Mutations in a minibinder against dTTP/UTP pyrophosphatase

The target was dTTP/UTP pyrophosphatase from Gammaproteobacteria.

Target sequence: MPQLVLASTSPRRRELLAQLGVNFEVLAMAVDEQPLPGELAADHVCRLALAKARAAAAQLGPQACVLGADTVVVLDGEIFGKPVDRDAAAAMLRRLSGHTHTVLSAVARVQGGAHVVRLSESEVTFRTLSPAEIAAYCDTGEPLDKAGAYAIQGRAAAFIRHLEGSYSGVMGLPLFETADLLAGAGVLVRD

Starting binder sequence: RRTFTKEIPGDPTPEDVRRLYDELEEAYREGDELAYAVLYQLLLAALPEEERAPVIEKHLRRQ

The two are predicted to dock like this:
Amino acid sequence: MPQLVLASTSPRRRELLAQLGVNFEVLAMAVDEQPLPGELAADHVCRLALAKARAAAAQLGPQACVLGADTVVVLDGEIFGKPVDRDAAAAMLRRLSGHTHTVLSAVARVQGGAHVVRLSESEVTFRTLSPAEIAAYCDTGEPLDKAGAYAIQGRAAAFIRHLEGSYSGVMGLPLFETADLLAGAGVLVRD
Amino acid sequence: RRTFTKEIPGDPTPEDVRRLYDELEEAYREGDELAYAVLYQLLLAALPEEERAPVIEKHLRRQ
């Protein structure tokens, strides 16, 4: 079986990938994550997922199966990435409060130069959040290192009135799409 | 759900590239925005850098 490598240091992506019962290693190379001028969110997230997989694959032998992933929160066409600090996290949560936003999550596989990309789209609806709730949530530290300043699997679950789409996709690695990519690589035995 | 699952080889043939162009155009005609985004990135990845500009320009006009 080929070596499986996750091109991400995200604890959530490691936990998600492990749910598929596969063994893997982690190797993530820095990539420029800045959106290109005028770039649509779907293009951005697919480009980054592929870029991360390719950057790690360049450091590995041709047999390695490399997964890259990227996740963005989108509201009114604006991409919400990871907040740089607590104040940025609070600002993002104020923007998402009381609205439905989109979460786009892409996964890419690179193996021997060959590649495939899949894209997951979900809609997440927040109830209105009070300033005190936002402050308390930011104090937990949970918002840091997360697109849109929240974790669906954490305390922010209490903010989410409705989800349409992929729970794992919102967490950061869409497992339906990932399992399909791994089956195509001979890493996972299934349909 | 599955929109496009075929692997694109590291040294794609002219037929592989033509198929990507055809599938991209079909996704556009159907208004399948997610499939279009995936196919666009796969097509760019399949082309040498010097051949990407016309594809990028057409994509930008479609926005």

All structures and effects on binding were computed rather than measured.

The first variant, L34E with L42Y, was predicted to destabilize the complex severely. Binder L34 had rested against target L119 and E121, and binder L42 against target V116 and V117, but the variant could not be placed reliably. A carboxylate beside E121 or a bulky ring against the valines could have been responsible. The starting design remained the baseline.

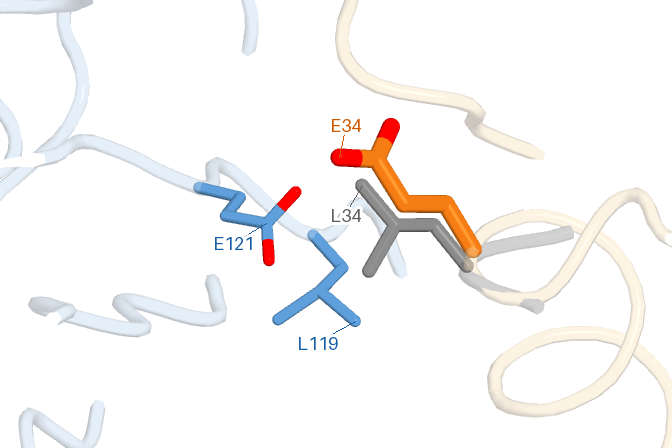
L34E overlaid on the baseline pose, with the old side chain gray, the new one orange, and target L119 and E121 blue. These views use one predicted model apiece and draw its polar contacts as dashes; the text goes by what most predictions agree on, which may be fewer bonds.

The combination of T3Y, Y40F and Q41E was strongly disfavored by the calculation. Binder T3 had grazed target R118, Y40 had lain against target D43, and Q41 against target C46 and R47. No dependable pose emerged, so repulsion between the new glutamate and D43 was only one possible cause.

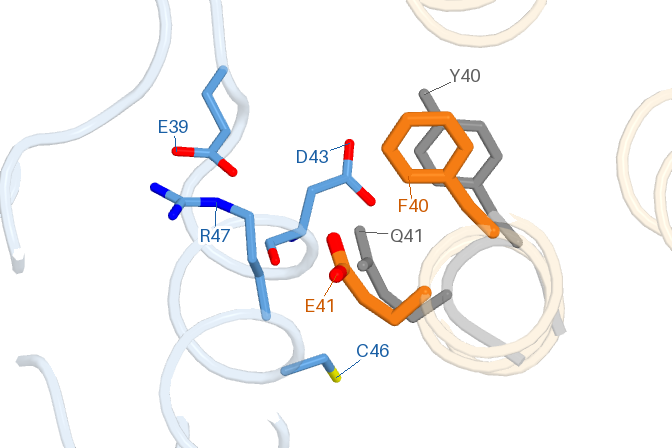
Q41E and Y40F with target E39, D43, C46 and R47.

Together, T5D, I8F and L42F were predicted to impair binding greatly. The original residues had touched target R118, H115 and the V116/V117 pair, respectively, and the variant had no well-defined binding mode. Two added aromatic rings may have crowded this short stretch of target strand.

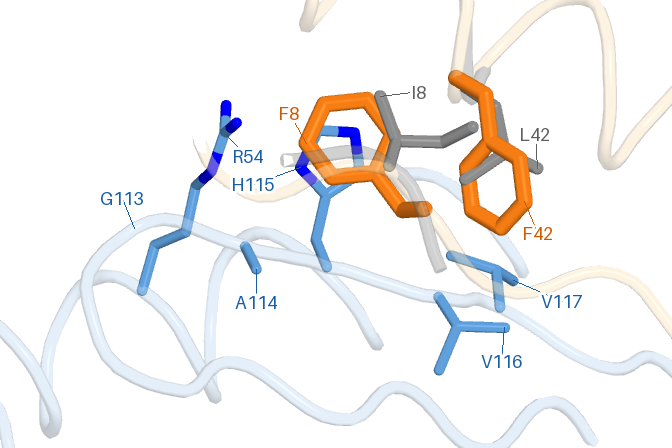
L42F and I8F overlaid on the baseline pose, near target H115, V116 and V117.

The pair T5E and A45I was predicted to stabilize the complex substantially. Binder E5 kept the threonine's contact with target R118 and added a salt bridge to it, despite lying near target D180. Where binder A45 had reached only target H115, isoleucine also reached L50 and R54. Binder K6 gained a backbone hydrogen bond to target V117, and nearby packing shifted. Charge pairing and fuller hydrophobic contact may both have contributed. This variant became the baseline.

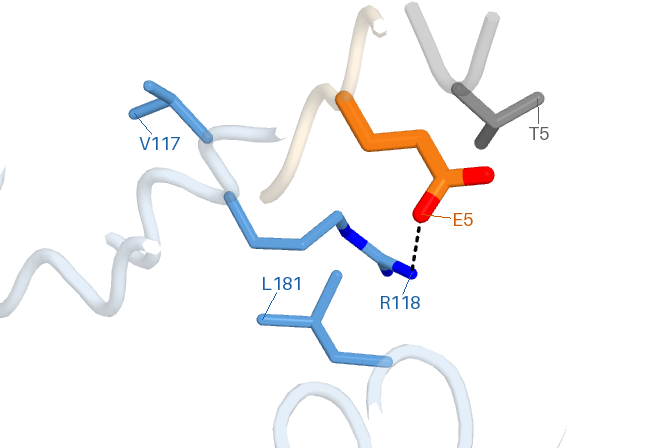
T5E with target V117, R118 and L181, the earlier binder overlaid on the new pose.

R2H with Q63L was predicted to be neutral and was not retained. Binder H2 exchanged the arginine's salt bridges to target E121, E123 and E164 for a hydrogen bond and packing with E164, while preserving the backbone bond to E121. Binder L63 touched target L40 as glutamine had. Those salt bridges therefore appeared dispensable.

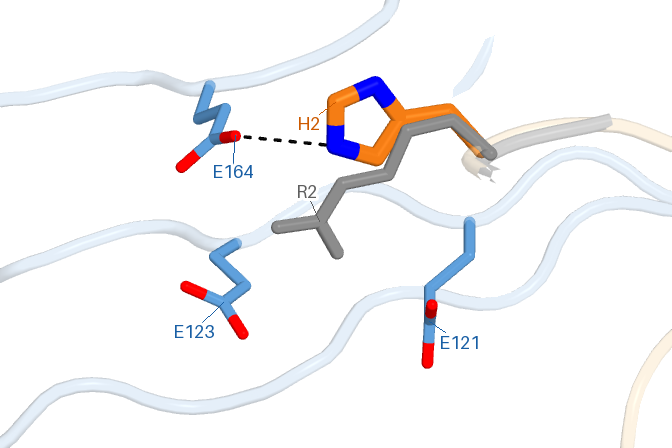
R2H with target E121, E123 and E164.

The calculation strongly disfavored A37N combined with Q63H. Binder position 37 still met target A42, and position 63 still met target L40, so the contacts did not explain the loss.

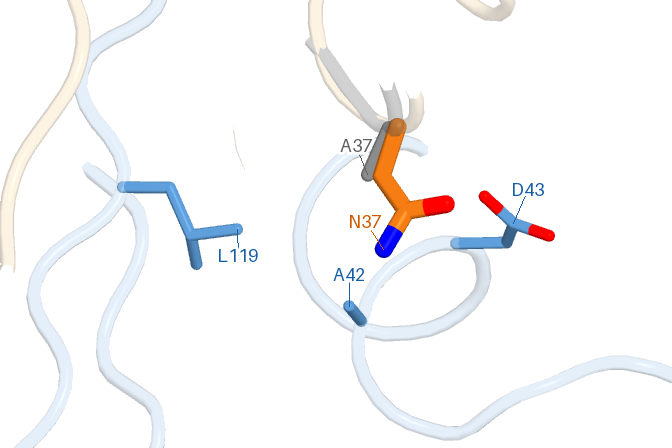
A37N with target A42, D43 and L119.

A variant carrying I8L, A35G and L60R left predicted binding essentially unchanged, and the baseline stood. Binder L8 kept the backbone hydrogen bond to target H115 but lost the isoleucine's packing there. Binder positions 35 and 60 made no persistent target contact before or after. Binder K6 and L42 also lost their contacts with target V117, without evident net cost.

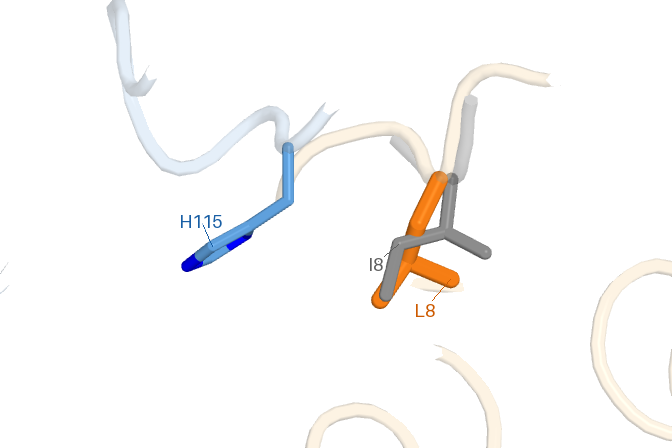
I8L beside target H115.

I8W, A37N and Q41H together were computed to be highly unfavorable. In the baseline, binder I8 had paired with target H115, A37 had touched target A42, and Q41 had hydrogen-bonded to the backbone of target D43 while lying against C46 and R47. The variant gave no trustworthy pose. A37N had now appeared in two large losses, suggesting limited room beside A42, although it was never tested alone.

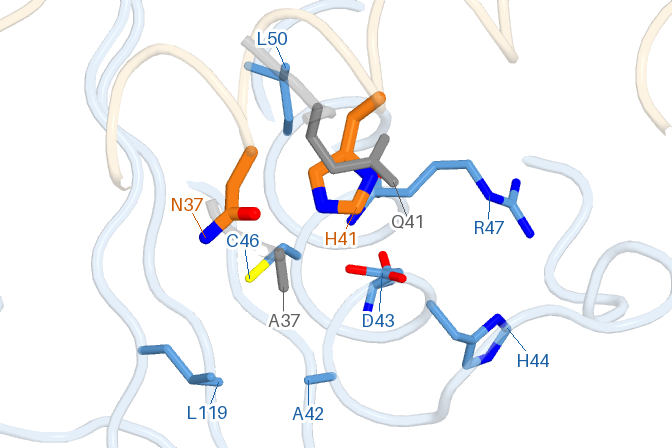
Q41H and A37N with target A42, D43, C46 and R47.

T3N with G10E was predicted to be strongly deleterious. Binder T3 had formed hydrogen bonds to target R118, E177 and the L119 backbone, whereas asparagine only brushed R118 and F176. Binder E10 settled against target G113 and the backbone of binder F4 bonded to R118, but binder K6 lost its backbone bond to target V117. Loss of the threonine's polar network was a plausible cause.

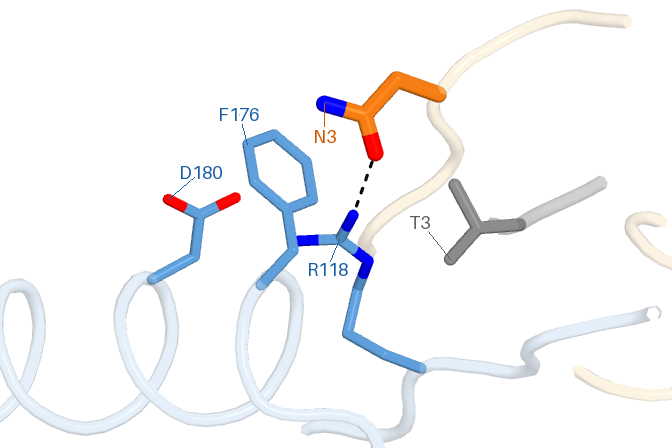
T3N with target R118, F176 and D180, the earlier binder overlaid on the new pose.

Combining E5I and Q41R was predicted to impair binding. Binder I5 lay against target V116 and R118 but could not form the salt bridge. Binder R41 gained salt bridges to target E39 and D43, yet gave up the glutamine's bond to the D43 backbone and brought positive charge near target R47. The new ion pairs apparently did not repay these costs.

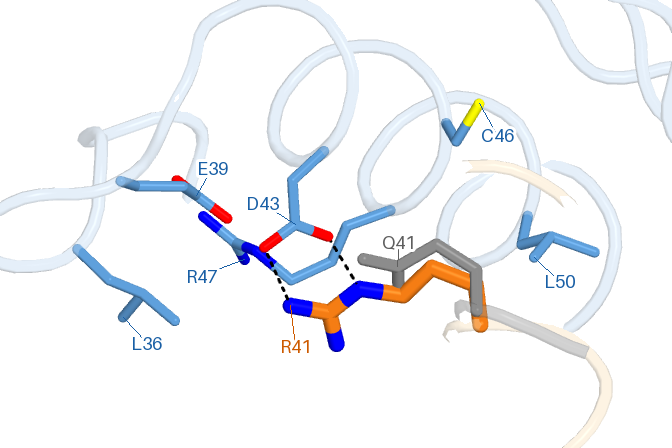
Q41R with target E39, D43, C46 and R47.

For R2G, I8E and L34S, the calculation predicted severe destabilization. Binder R2 and I8 had paired with the backbone at target E121 and H115, and binder L34 had covered target L119 and E121. The variant's position was unresolved. Glycine may have loosened the binder strand, while the polar replacements removed hydrophobic surface.

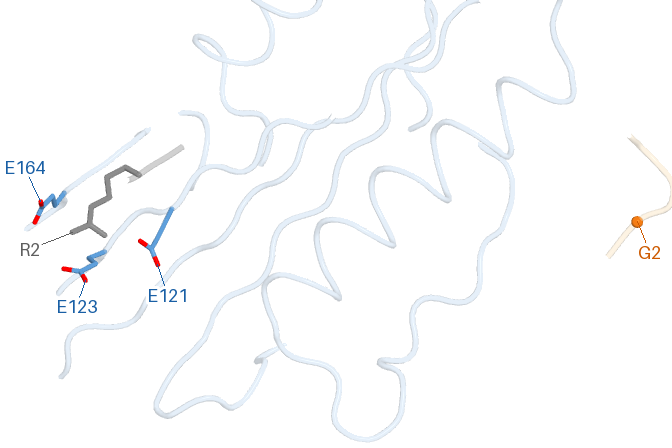
R2G overlaid on the baseline pose, with target E121, E123 and E164.

F4Y with E7R was computed to be very unfavorable. Binder position 4 lost its backbone bond to target L119. Binder E7 had formed a salt bridge with target R109 and touched V116, whereas R7 paired with target E25 and touched target L27 and L60, outside the original site. Charge reversal beside R109 may have helped displace the binder.

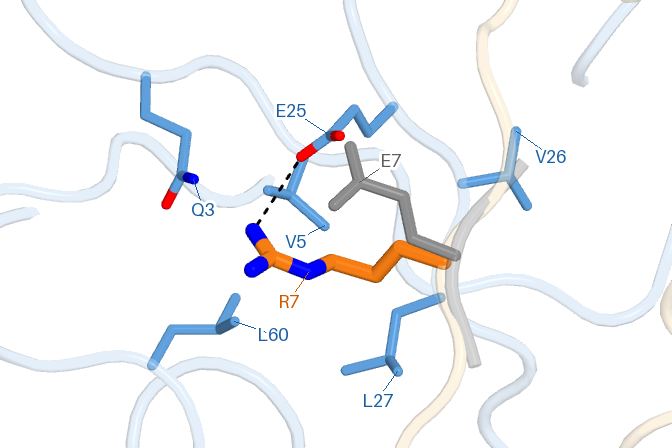
E7R with target E25, L27 and L60, the earlier binder overlaid on the new pose.

The mutations R1P, F4E and Q63M were jointly predicted to impair binding severely. Binder R1 had only skimmed target E121, F4 had bonded to the backbone of target L119, and Q63 had touched target L40. No reliable complex was obtained. Glutamate, a poorer strand former than phenylalanine, may have weakened the backbone pairing.

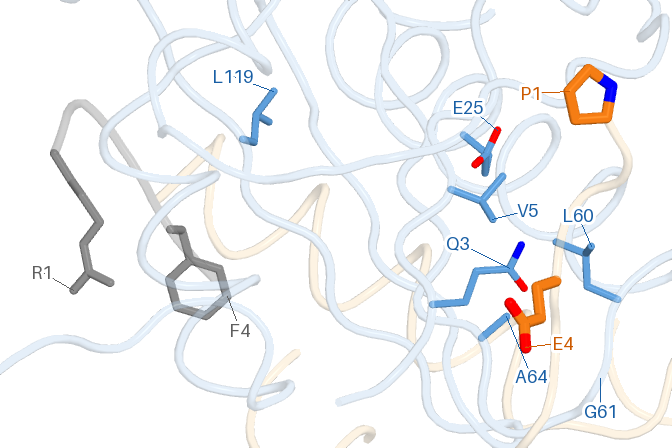
F4E and R1P overlaid on the baseline pose, with target residues including Q3, V5, E25 and L119.

I8L, H59R and L60R together were predicted to improve binding. Binder R59 replaced the histidine's hydrogen bond to target D43 with a salt bridge. Binder L8 kept only the backbone bond to target H115, and binder R60 grazed target P37. Binder T3 and Y40 gained packing on target E177 and D43, respectively, while binder E7 lost its salt bridge to target R109. Because I8L and L60R had been neutral alongside A35G, H59R was the likeliest contributor, though it was not isolated. All three mutations entered the baseline.

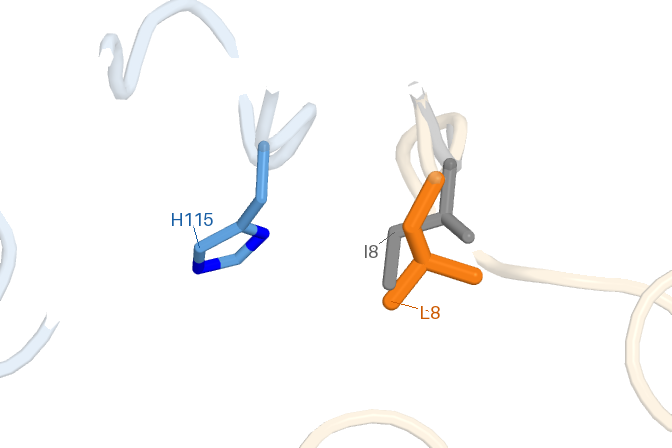
I8L with target H115.

The set K6M, G10A and L34V was predicted to be neutral and was not carried forward. Binder V34 retained the leucine's contacts with target L119 and E121, and binder A10 met target G113. Binder positions 2 and 6 lost their backbone bonds to the target, but E7 regained its salt bridge to target R109, so gains and losses may have cancelled.

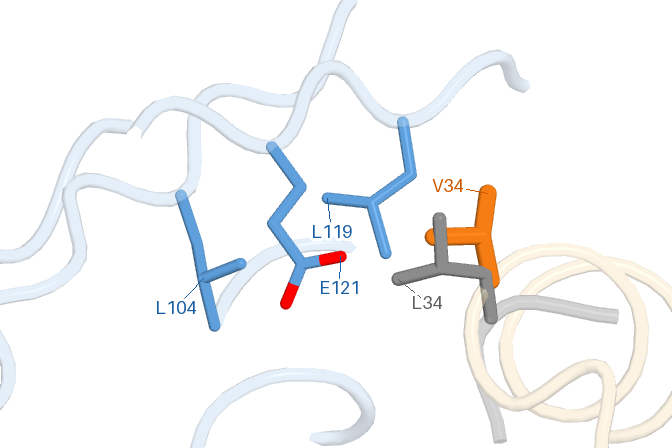
L34V with target L104, L119 and E121.

R1G with G10A was neither favored nor disfavored by the calculation, leaving the baseline in place. Both binder positions had made only glancing contacts. The G1 backbone now bonded to target E164 and A10 rested on target G113, suggesting that these peripheral contacts added little.

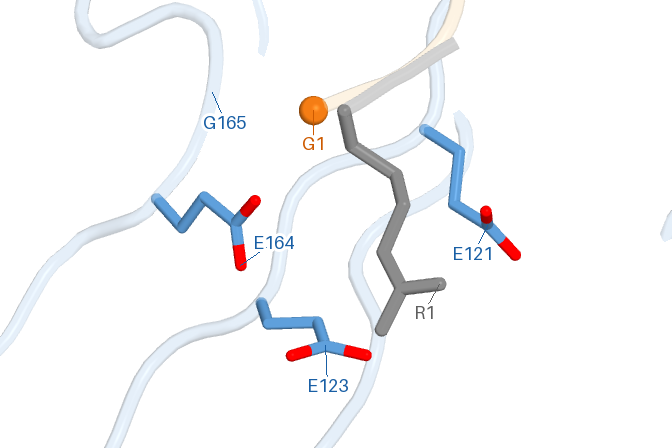
R1G with target E121, E123, E164 and G165.

The best design overall carried T5E, I8L, A45I, H59R and L60R, and was predicted to bind far better than the starting design.

Final binder sequence: RRTFEKELPGDPTPEDVRRLYDELEEAYREGDELAYAVLYQLLLIALPEEERAPVIEKRRRRQ

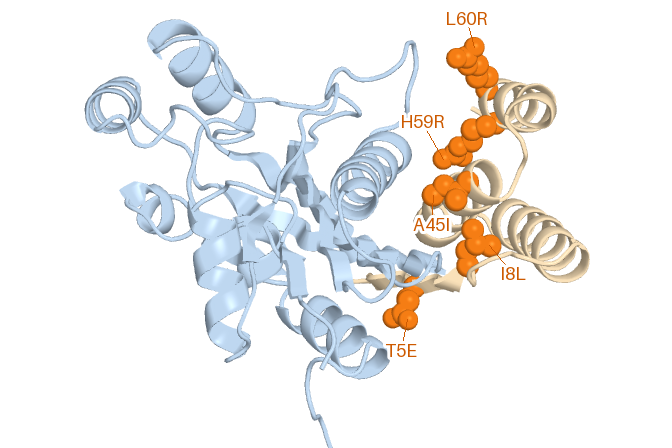
The final complex, with the target pale blue, the binder pale orange, and side chains that differ from the start as orange spheres.

The predictions favored a binder strand paired through the backbone at positions 2, 4, 6 and 8 with target E121, L119, V117 and H115. Along it, they favored threonine at 3 for hydrogen bonding to target R118, glutamate at 5 for a salt bridge to the same arginine, and an aliphatic residue at 8. On the binder helices, the preferred pattern was aliphatic side chains at 34, 38 and 42 over target L119 and V117, alanine at 37 against target A42, and isoleucine at 45 reaching target L50, R54 and H115. Target D43 was best served by a neutral glutamine at binder position 41, bonded to its backbone, and an arginine at 59, paired with its charge.

Disfavored variants included those with aromatic residues at binder positions 8 or 42, polar residues at 34 or 37, replacements of T3, F4 or Q41, or a positive charge at 7. Each of these came with other mutations, so they were changes to treat with caution rather than individually established penalties.